# Mutations in an antibody Fv directed at a putative pterin-4-alpha-carbinolamine dehydratase

The target is the putative pterin-4-alpha-carbinolamine dehydratase of Thermosynechococcus vestitus.

Target sequence (residues cited without a prefix): MAERLSPADIEAQLANLPGWKQVGDRLEQTFTFKDFLGSIAFVNRLVDPAEQAGHHPDLSISWNRVTVCLTTHDVGGITQKDIDLAKVISNLAVV

Starting Fv (heavy chain H: and light chain L:, each numbered sequentially): VH: QVQLVQSGAEVKKPGSSVKVSCKASGGTISDSAIHWVRQAPGQGLEWIGRIDTYLDTLNYNQKFKGRATITADKSTSTAYMELSSLRSEDTAVYYCARVDYYSRTNQMYWGQGTLVTVSS VL: QIQLTQSPSSLSASVGDRVTITCSASSSVVLIYWYQQKPGKAPKAWIYYTNRLASGVPSRFSGSGSGTDYTLTISSLQPEDFATYYCQQFDPYSLTFGGGTKVEIK

Backbone model:
Amino acid sequence: MAERLSPADIEAQLANLPGWKQVGDRLEQTFTFKDFLGSIAFVNRLVDPAEQAGHHPDLSISWNRVTVCLTTHDVGGITQKDIDLAKVISNLAVV
Amino acid sequence: QVQLVQSGAEVKKPGSSVKVSCKASGGTISDSAIHWVRQAPGQGLEWIGRIDTYLDTLNYNQKFKGRATITADKSTSTAYMELSSLRSEDTAVYYCARVDYYSRTNQMYWGQGTLVTVSS
Amino acid sequence: QIQLTQSPSSLSASVGDRVTITCSASSSVVLIYWYQQKPGKAPKAWIYYTNRLASGVPSRFSGSGSGTDYTLTISSLQPEDFATYYCQQFDPYSLTFGGGTKVEIK
């Protein structure tokens, strides 16, 4: 059951998500790599986990930077699915 | 593909230090994370720490902070793990494991292991 | 720090048996990795991202789970599957292993 998180719940969860911030109804983080190959490798690592979760980020790639945005469109806000995928994405940014 | 070749077995006295090497063959360590993991006789796997040569960062298991030092020499494609103030409970096989930063998977490729025996 | 508890610590099974190994985390994790280790050998990557088989791993192996509870299943045990299996989690900059599960021939 994907329920919209309260502002208080989001704030509590962000304390355990270094580098992530709330931007409106979305979670956002920008990851910086050495080069474009690093950015693409990171994006490719996200594919299987996102497909497995049935939940997908919005991605913007600018050379060595990847901006990741997460939201749950069904409820117009941030759910536990967004929080869980943010943890996975942070995990996959580091090897 | 890249193979990891570790230095040979060592016998050490308590209180001394050991430095284990891990050389990449058929490739480089420049765009890699190198993890160090040990396994005491009959026991499970224990992570010591890692060096990330892509982002130039180091992380240690808190248990080993202050005793373990992980380094890398990119020019020789060799990573090192030094463990100081050795005790008998540090007797273990020490492994290095490499993750390629450009891979789509975070699969580790392991060295053959180095037996370190600490006895008085 | 997240602790991983594997169960059972050892088991005996016959060729053809269905085998299930569990890995329980002390708090929620999002990705679990599995390794196979044979005596005298380094561990091999076996399952990554919870349910993806490493290259060369037979399809009789599967991984599943979420939150705190994860499993590795062998649908029909073969002679070459007798080994110790370890689960592992990677909470950015901190990596822990389960205690291992030894699978022996009965």

None of these binders has been made or assayed, so every structure and outcome is a computed prediction.

Trial 1. Under the mutation of L:Arg52 to Lys in CDR-L2, the predicted interface becomes neither stronger nor weaker. Lysine keeps both the packing and the salt bridge with Asp48, suggesting that either cation serves. The starting design remains the baseline.

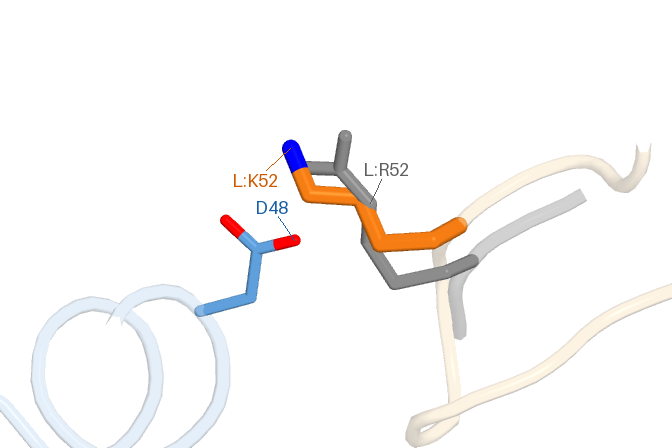
L:Arg52 to Lys beside Asp48, with the old side chain gray, the new one orange and target residues blue. Dashes in these pictures mark polar contacts in a single prediction; the text follows the consensus of the predictions, so the two can differ.

Trial 2. Following H:Thr105 to Ile in CDR-H3, the target is predicted to be bound better, and this design becomes the baseline. Both side chains only graze Arg45, so the benefit may be indirect: H:Asp56 gains a salt bridge with Lys34, while H:Tyr54 and H:Tyr101 gain hydrogen bonds to Asp35 and the Val95 backbone, respectively.

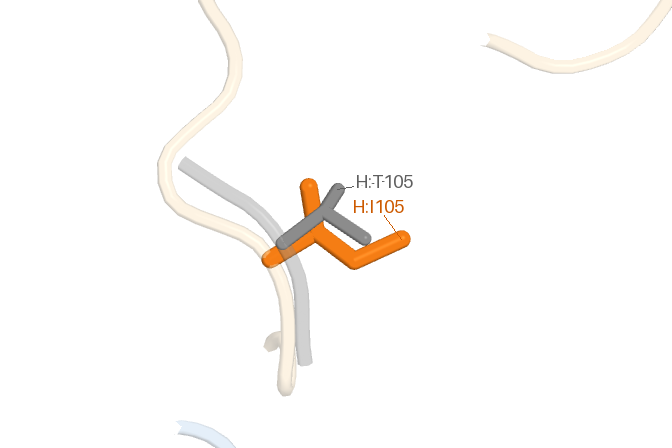
H:Thr105 to Ile, with no target residue near enough to draw.

Trial 3. H:Asn106 to Ile in CDR-H3 is expected to leave binding about as tight, and is not kept. A hydrogen bond to Arg45 gives way to packing against Arg45 and Leu92, while contact with Val95 persists. Nonpolar contact plausibly compensates for the lost bond.

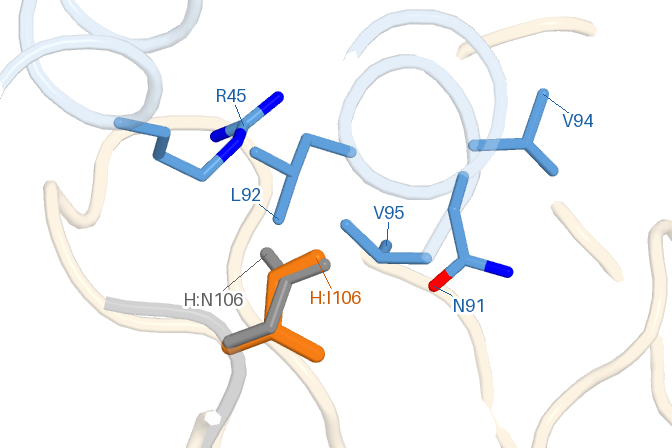
H:Asn106 to Ile among Arg45, Leu92 and Val95.

Trial 4. Compared with the baseline, the binder carrying H:Ile29 to Leu (CDR-H1), H:Arg104 to Pro (CDR-H3) and L:Tyr93 to Gly (CDR-L3) shows essentially unchanged predicted affinity. Proline gives up packing on Asn44 and a salt bridge with Asp48, which thus seem dispensable here. The other two positions make no lasting target contact, and the baseline stands.

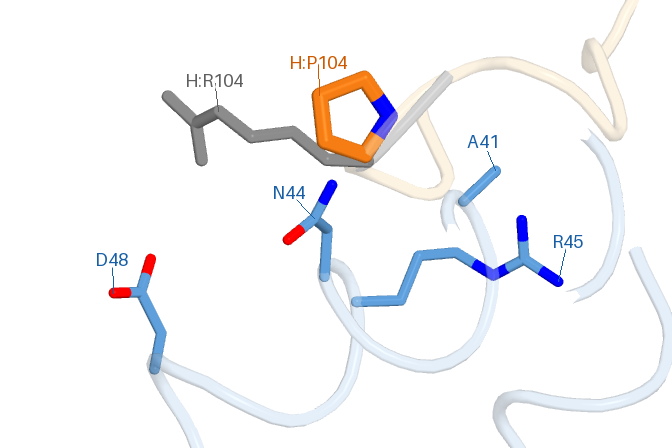
H:Arg104 to Pro near Ala41, Asn44, Arg45 and Asp48.

Trial 5. Taken on its own, H:Asn106 to Asp appears to disfavor modelled binding, and is discarded. Aspartate loses the hydrogen bond to Arg45 and the packing on Val95 without forming a salt bridge, and H:Arg50 releases the Val95 backbone. Desolvating a charge beside the nonpolar Leu92 and Val95 may be the cost.

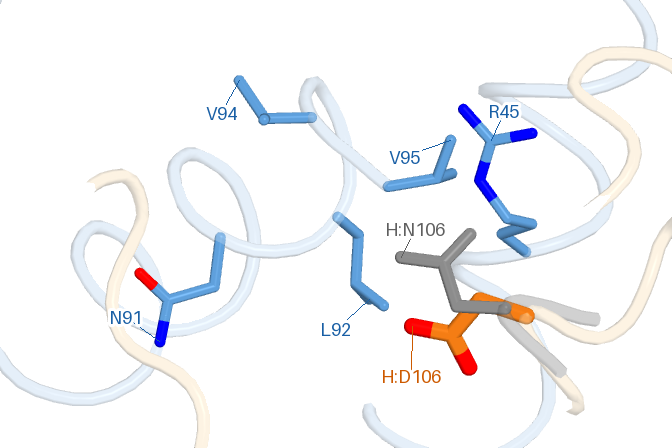
H:Asn106 to Asp among Arg45, Leu92 and Val95.

Trial 6. With L:Phe90 changed to Gln in CDR-L3, the computed interface is about as strong, and the baseline stays. The backbone hydrogen bond to Asn91 survives, while packing on Val94 and Val95 is exchanged for a hydrogen bond to the Val95 backbone, apparently an even trade.

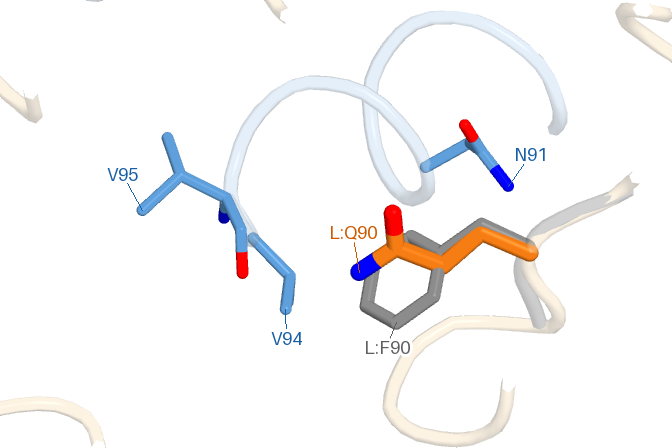
L:Phe90 to Gln beside Asn91, Val94 and Val95.

Trial 7. Following H:Arg104 to Pro, H:Ile105 to Pro and H:Asn106 to Asp, the target is predicted to be bound worse than by the baseline, which is retained. This stretch of CDR-H3 loses its hold on Asn44, Arg45, Asp48 and Val95. The aspartate is unfavorable even alone, and consecutive prolines may also distort the loop.

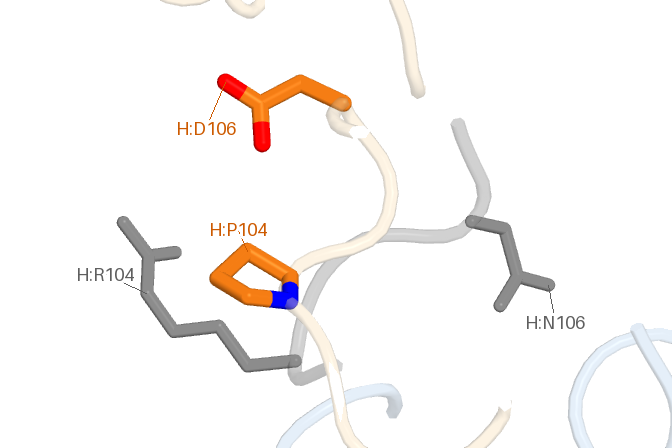
H:Asn106 to Asp and H:Arg104 to Pro, with the old binder overlaid on the new pose and no target residue within drawing range.

Trial 8. H:Leu58 to Ile in CDR-H2 is expected to leave the target less tightly bound, and is set aside. Neither isomer contacts the target steadily, yet the bonds from H:Asp56 to Lys34, H:Tyr101 to Val95 and H:Asn106 to Arg45 disappear as other contacts form. The local contacts do not explain the result.

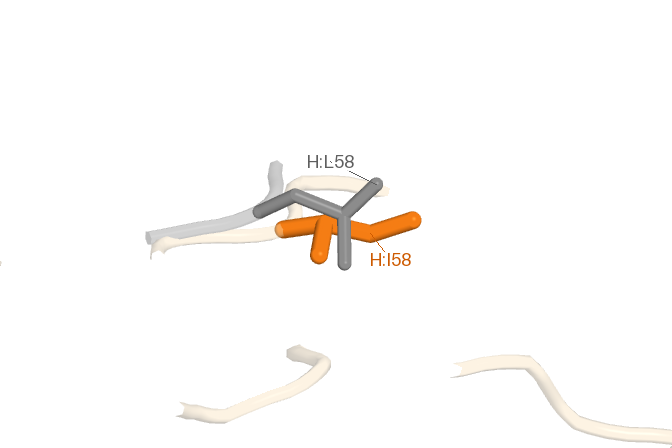
H:Leu58 to Ile, with no target residue close enough to show.

Trial 9. Relative to the baseline, the binder carrying H:Val99 to Gly (CDR-H3) with L:Arg52 to Lys and L:Ala54 to Glu (CDR-L2) gains predicted affinity, and all three are carried forward. Glycine largely withdraws from Val95, lysine meets Asp48 without the salt bridge, and L:54 still makes no stable contact. H:Asn106, however, gains packing on Leu92 and a hydrogen bond to the Val94 backbone. Glycine may let the loop settle differently, but its contribution is not isolated.

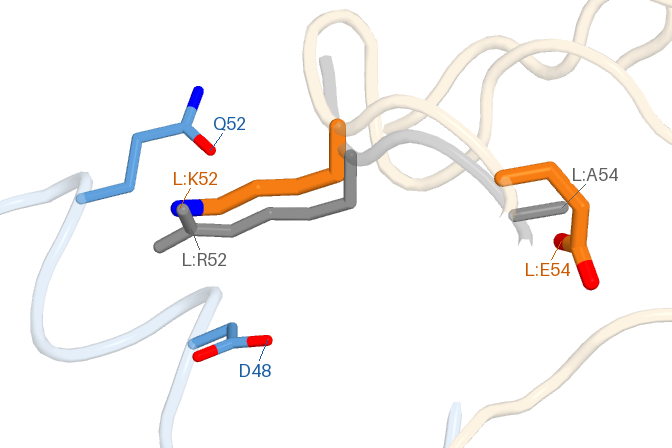
L:Arg52 to Lys and L:Ala54 to Glu, shown with Asp48 and Gln52.

Trial 10. Taken together, H:Asn106 to Gln, L:Tyr33 to Met (CDR-L1) and L:Asn51 to Phe (CDR-L2) appear neutral for computed binding, and are not adopted. The longer glutamine keeps asparagine's contacts and also reaches Arg45, phenylalanine rests more fully on Gln52, and methionine loses a marginal contact with Leu92. Losses elsewhere, including the bond from H:Tyr101 to Val95, may offset the additions.

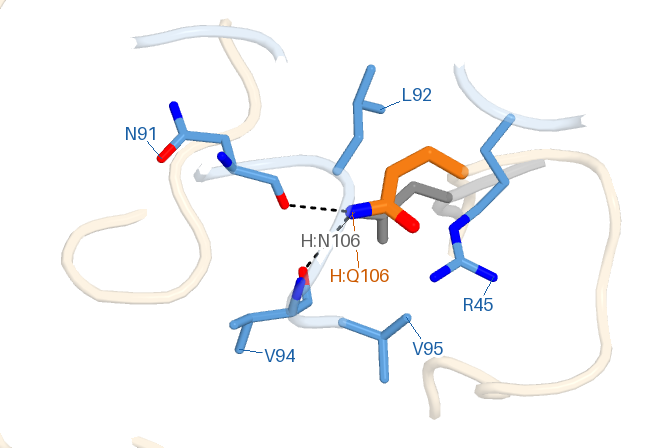
H:Asn106 to Gln among Arg45, Asn91, Leu92, Val94 and Val95.

Trial 11. Under H:Gly99 to Ala, L:Val30 to Phe (CDR-L1) and L:Phe90 to Arg, the modelled interface keeps roughly its strength, so the baseline holds. Alanine restores packing on Val95, and phenylalanine keeps Val88 while exchanging Lys87 for Asp84. Arginine merely brushes Asn91, Val94 and Val95, so gains and losses may cancel.

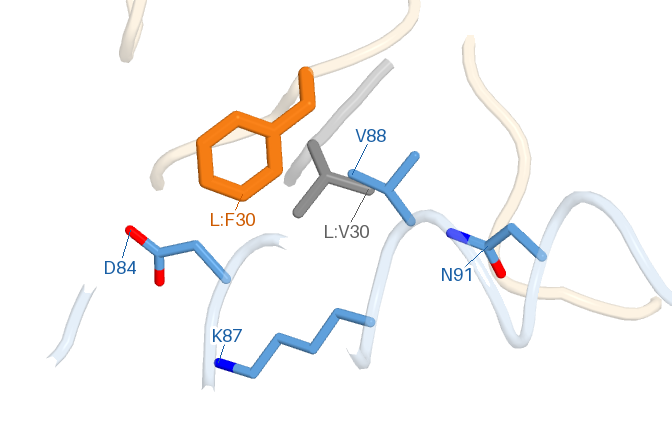
L:Val30 to Phe near Asp84, Lys87, Val88 and Asn91.

Trial 12. After H:Ser30 to Tyr (CDR-H1), H:Gly99 to Val and H:Ser103 to Asp (CDR-H3), the target is predicted to be bound far worse, and the set is dropped. Tyrosine loses a faint contact with Lys34, valine again meets Val95, and aspartate preserves the backbone bond to Arg45. H:Arg50 shifts its hydrogen bond from the Val95 backbone to that of Val94. Crowding near Val95 could contribute, but these contacts hardly explain so large a loss.

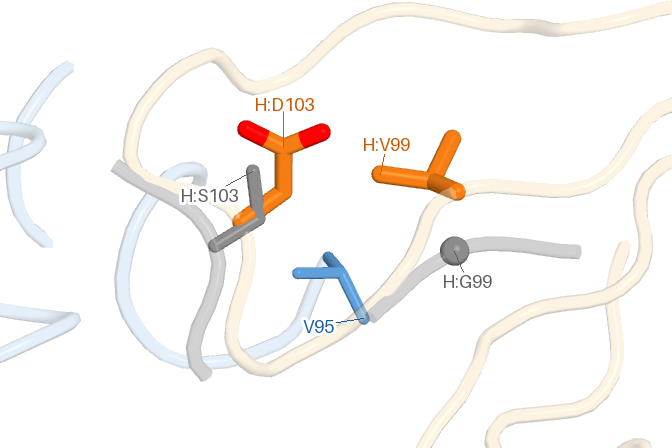
H:Ser103 to Asp and H:Gly99 to Val, shown with Val95.

Trial 13. H:Arg104 to Asp, H:Asn106 to Leu and L:Asn51 to Leu are expected to leave binding about as tight, and the baseline is unchanged. Aspartate adds hydrogen bonds with Asn44 and the Arg45 backbone, and L:Leu51 settles against Gln52. H:Leu106 retains Leu92 and Val95, but its side chain cannot bond to the Asn91 and Val94 backbones, which perhaps balances those gains.

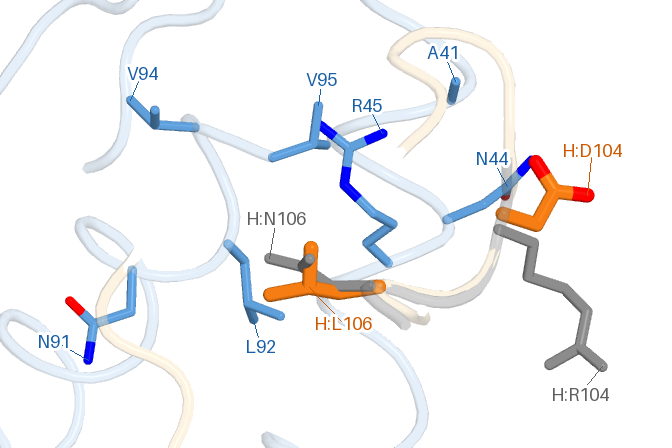
H:Asn106 to Leu and H:Arg104 to Asp near Asn44, Arg45, Leu92 and Val95.

Trial 14. In comparison to the baseline, the binder carrying H:Arg50 to Phe (CDR-H2) with H:Tyr102 to Gln and H:Ile105 to Trp (CDR-H3) shows a large loss of predicted affinity, and is rejected. It cannot be placed reliably on the target, so its new contacts are unknown. Possible causes are the removal of arginine's bond to the Val95 backbone, the removal of tyrosine's contacts with Asp35, Leu37 and Gly38, and the bulk of tryptophan.

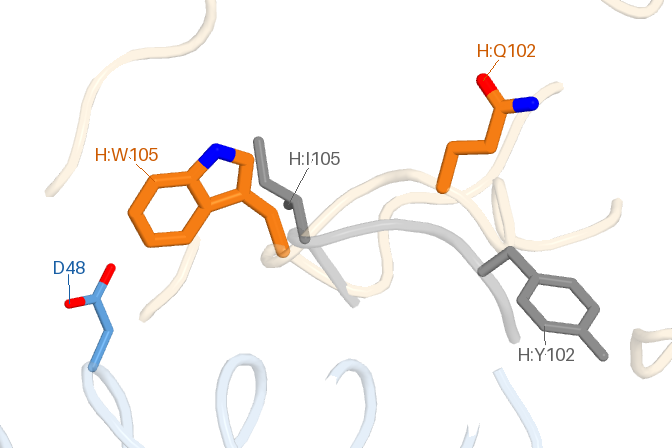
H:Tyr102 to Gln and H:Ile105 to Trp, shown with Asp48 and the old binder overlaid on the new pose.

Trial 15. Taken as a group, H:Leu58 to Ile, H:Arg104 to Pro and L:Val30 to Tyr appear to favor modelled binding, and enter the baseline. Proline keeps the packing on Asn44 and adds a main-chain hydrogen bond with Arg45, while L:Tyr49 gains bonds to Arg45 and Gln52. L:Tyr30 holds Val88 but not Lys87, and H:58 still lacks steady contact. Proline may stiffen a useful loop shape, but context seems to matter, since it accompanies no gain in trials 4 and 7, and H:Ile58 alone is unfavorable in trial 8.

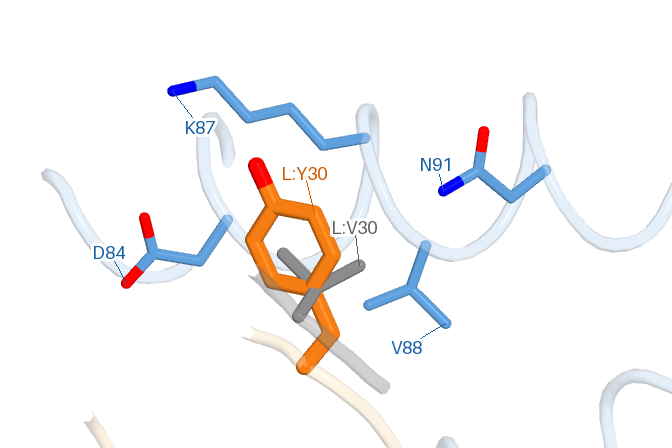
L:Val30 to Tyr near Asp84, Lys87, Val88 and Asn91.

Trial 16. Under L:Tyr30 to Lys, the predicted interface is neither stronger nor weaker, and tyrosine stays. Lysine keeps the contact with Val88 and forms a salt bridge with Asp84. This may be offset by the loss of the H:Pro104 bond to Arg45 and of some CDR-L3 packing on Val94 and Val95.

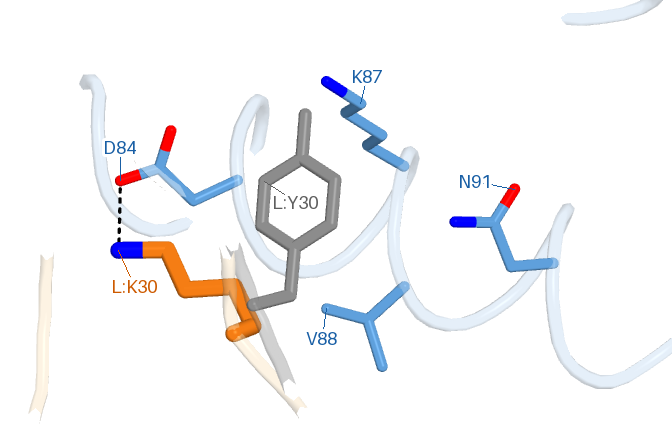
L:Tyr30 to Lys near Asp84, Lys87, Val88 and Asn91.

The best design is that of trial 15, which has a confidently modelled interface and is predicted to bind far better than the start. It carries H:Leu58 to Ile, H:Val99 to Gly, H:Arg104 to Pro, H:Thr105 to Ile, L:Val30 to Tyr, L:Arg52 to Lys and L:Ala54 to Glu.

Final Fv: VH: QVQLVQSGAEVKKPGSSVKVSCKASGGTISDSAIHWVRQAPGQGLEWIGRIDTYLDTINYNQKFKGRATITADKSTSTAYMELSSLRSEDTAVYYCARGDYYSPINQMYWGQGTLVTVSS VL: QIQLTQSPSSLSASVGDRVTITCSASSSVYLIYWYQQKPGKAPKAWIYYTNKLESGVPSRFSGSGSGTDYTLTISSLQPEDFATYYCQQFDPYSLTFGGGTKVEIK

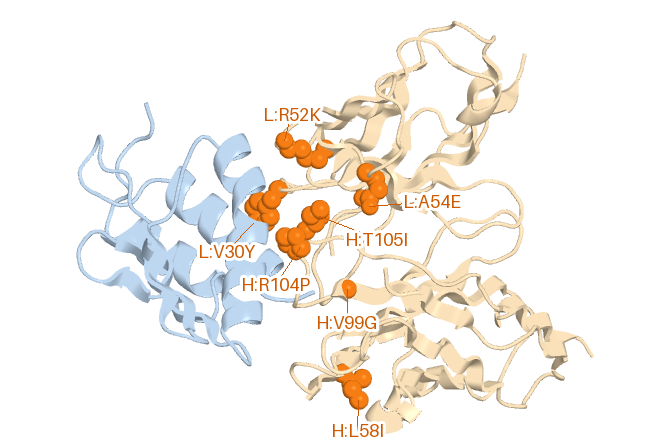
The final complex, with the target pale blue, the binder pale orange and side chains that differ from the start as orange spheres.

The predictions favor a binder that surrounds the target's C-terminal Leu92, Val94 and Val95 with nonpolar and aromatic side chains, here including H:Ala33, H:Leu55, H:Tyr101, L:Leu31 and L:Tyr49, while H:Arg50 bonds to the Val95 backbone. Tyrosines at H:54 and H:102 cover the stretch from Phe33 to Gly38, and the CDR-H3 backbone holds Arg45. Within that loop, isoleucine is favored over threonine at H:105, whereas glycine at H:99 and proline at H:104 are supported only in combination. H:106 accepts uncharged amide or aliphatic side chains, L:52 either arginine or lysine, and L:30 varied residues that reach Val88. The predictions argue against aspartate at H:106, isoleucine at H:58 by itself, and the combinations that put consecutive prolines in CDR-H3, join H:Val99 with H:Asp103 and H:Tyr30, or replace H:Arg50, H:Tyr102 and H:Ile105 at once.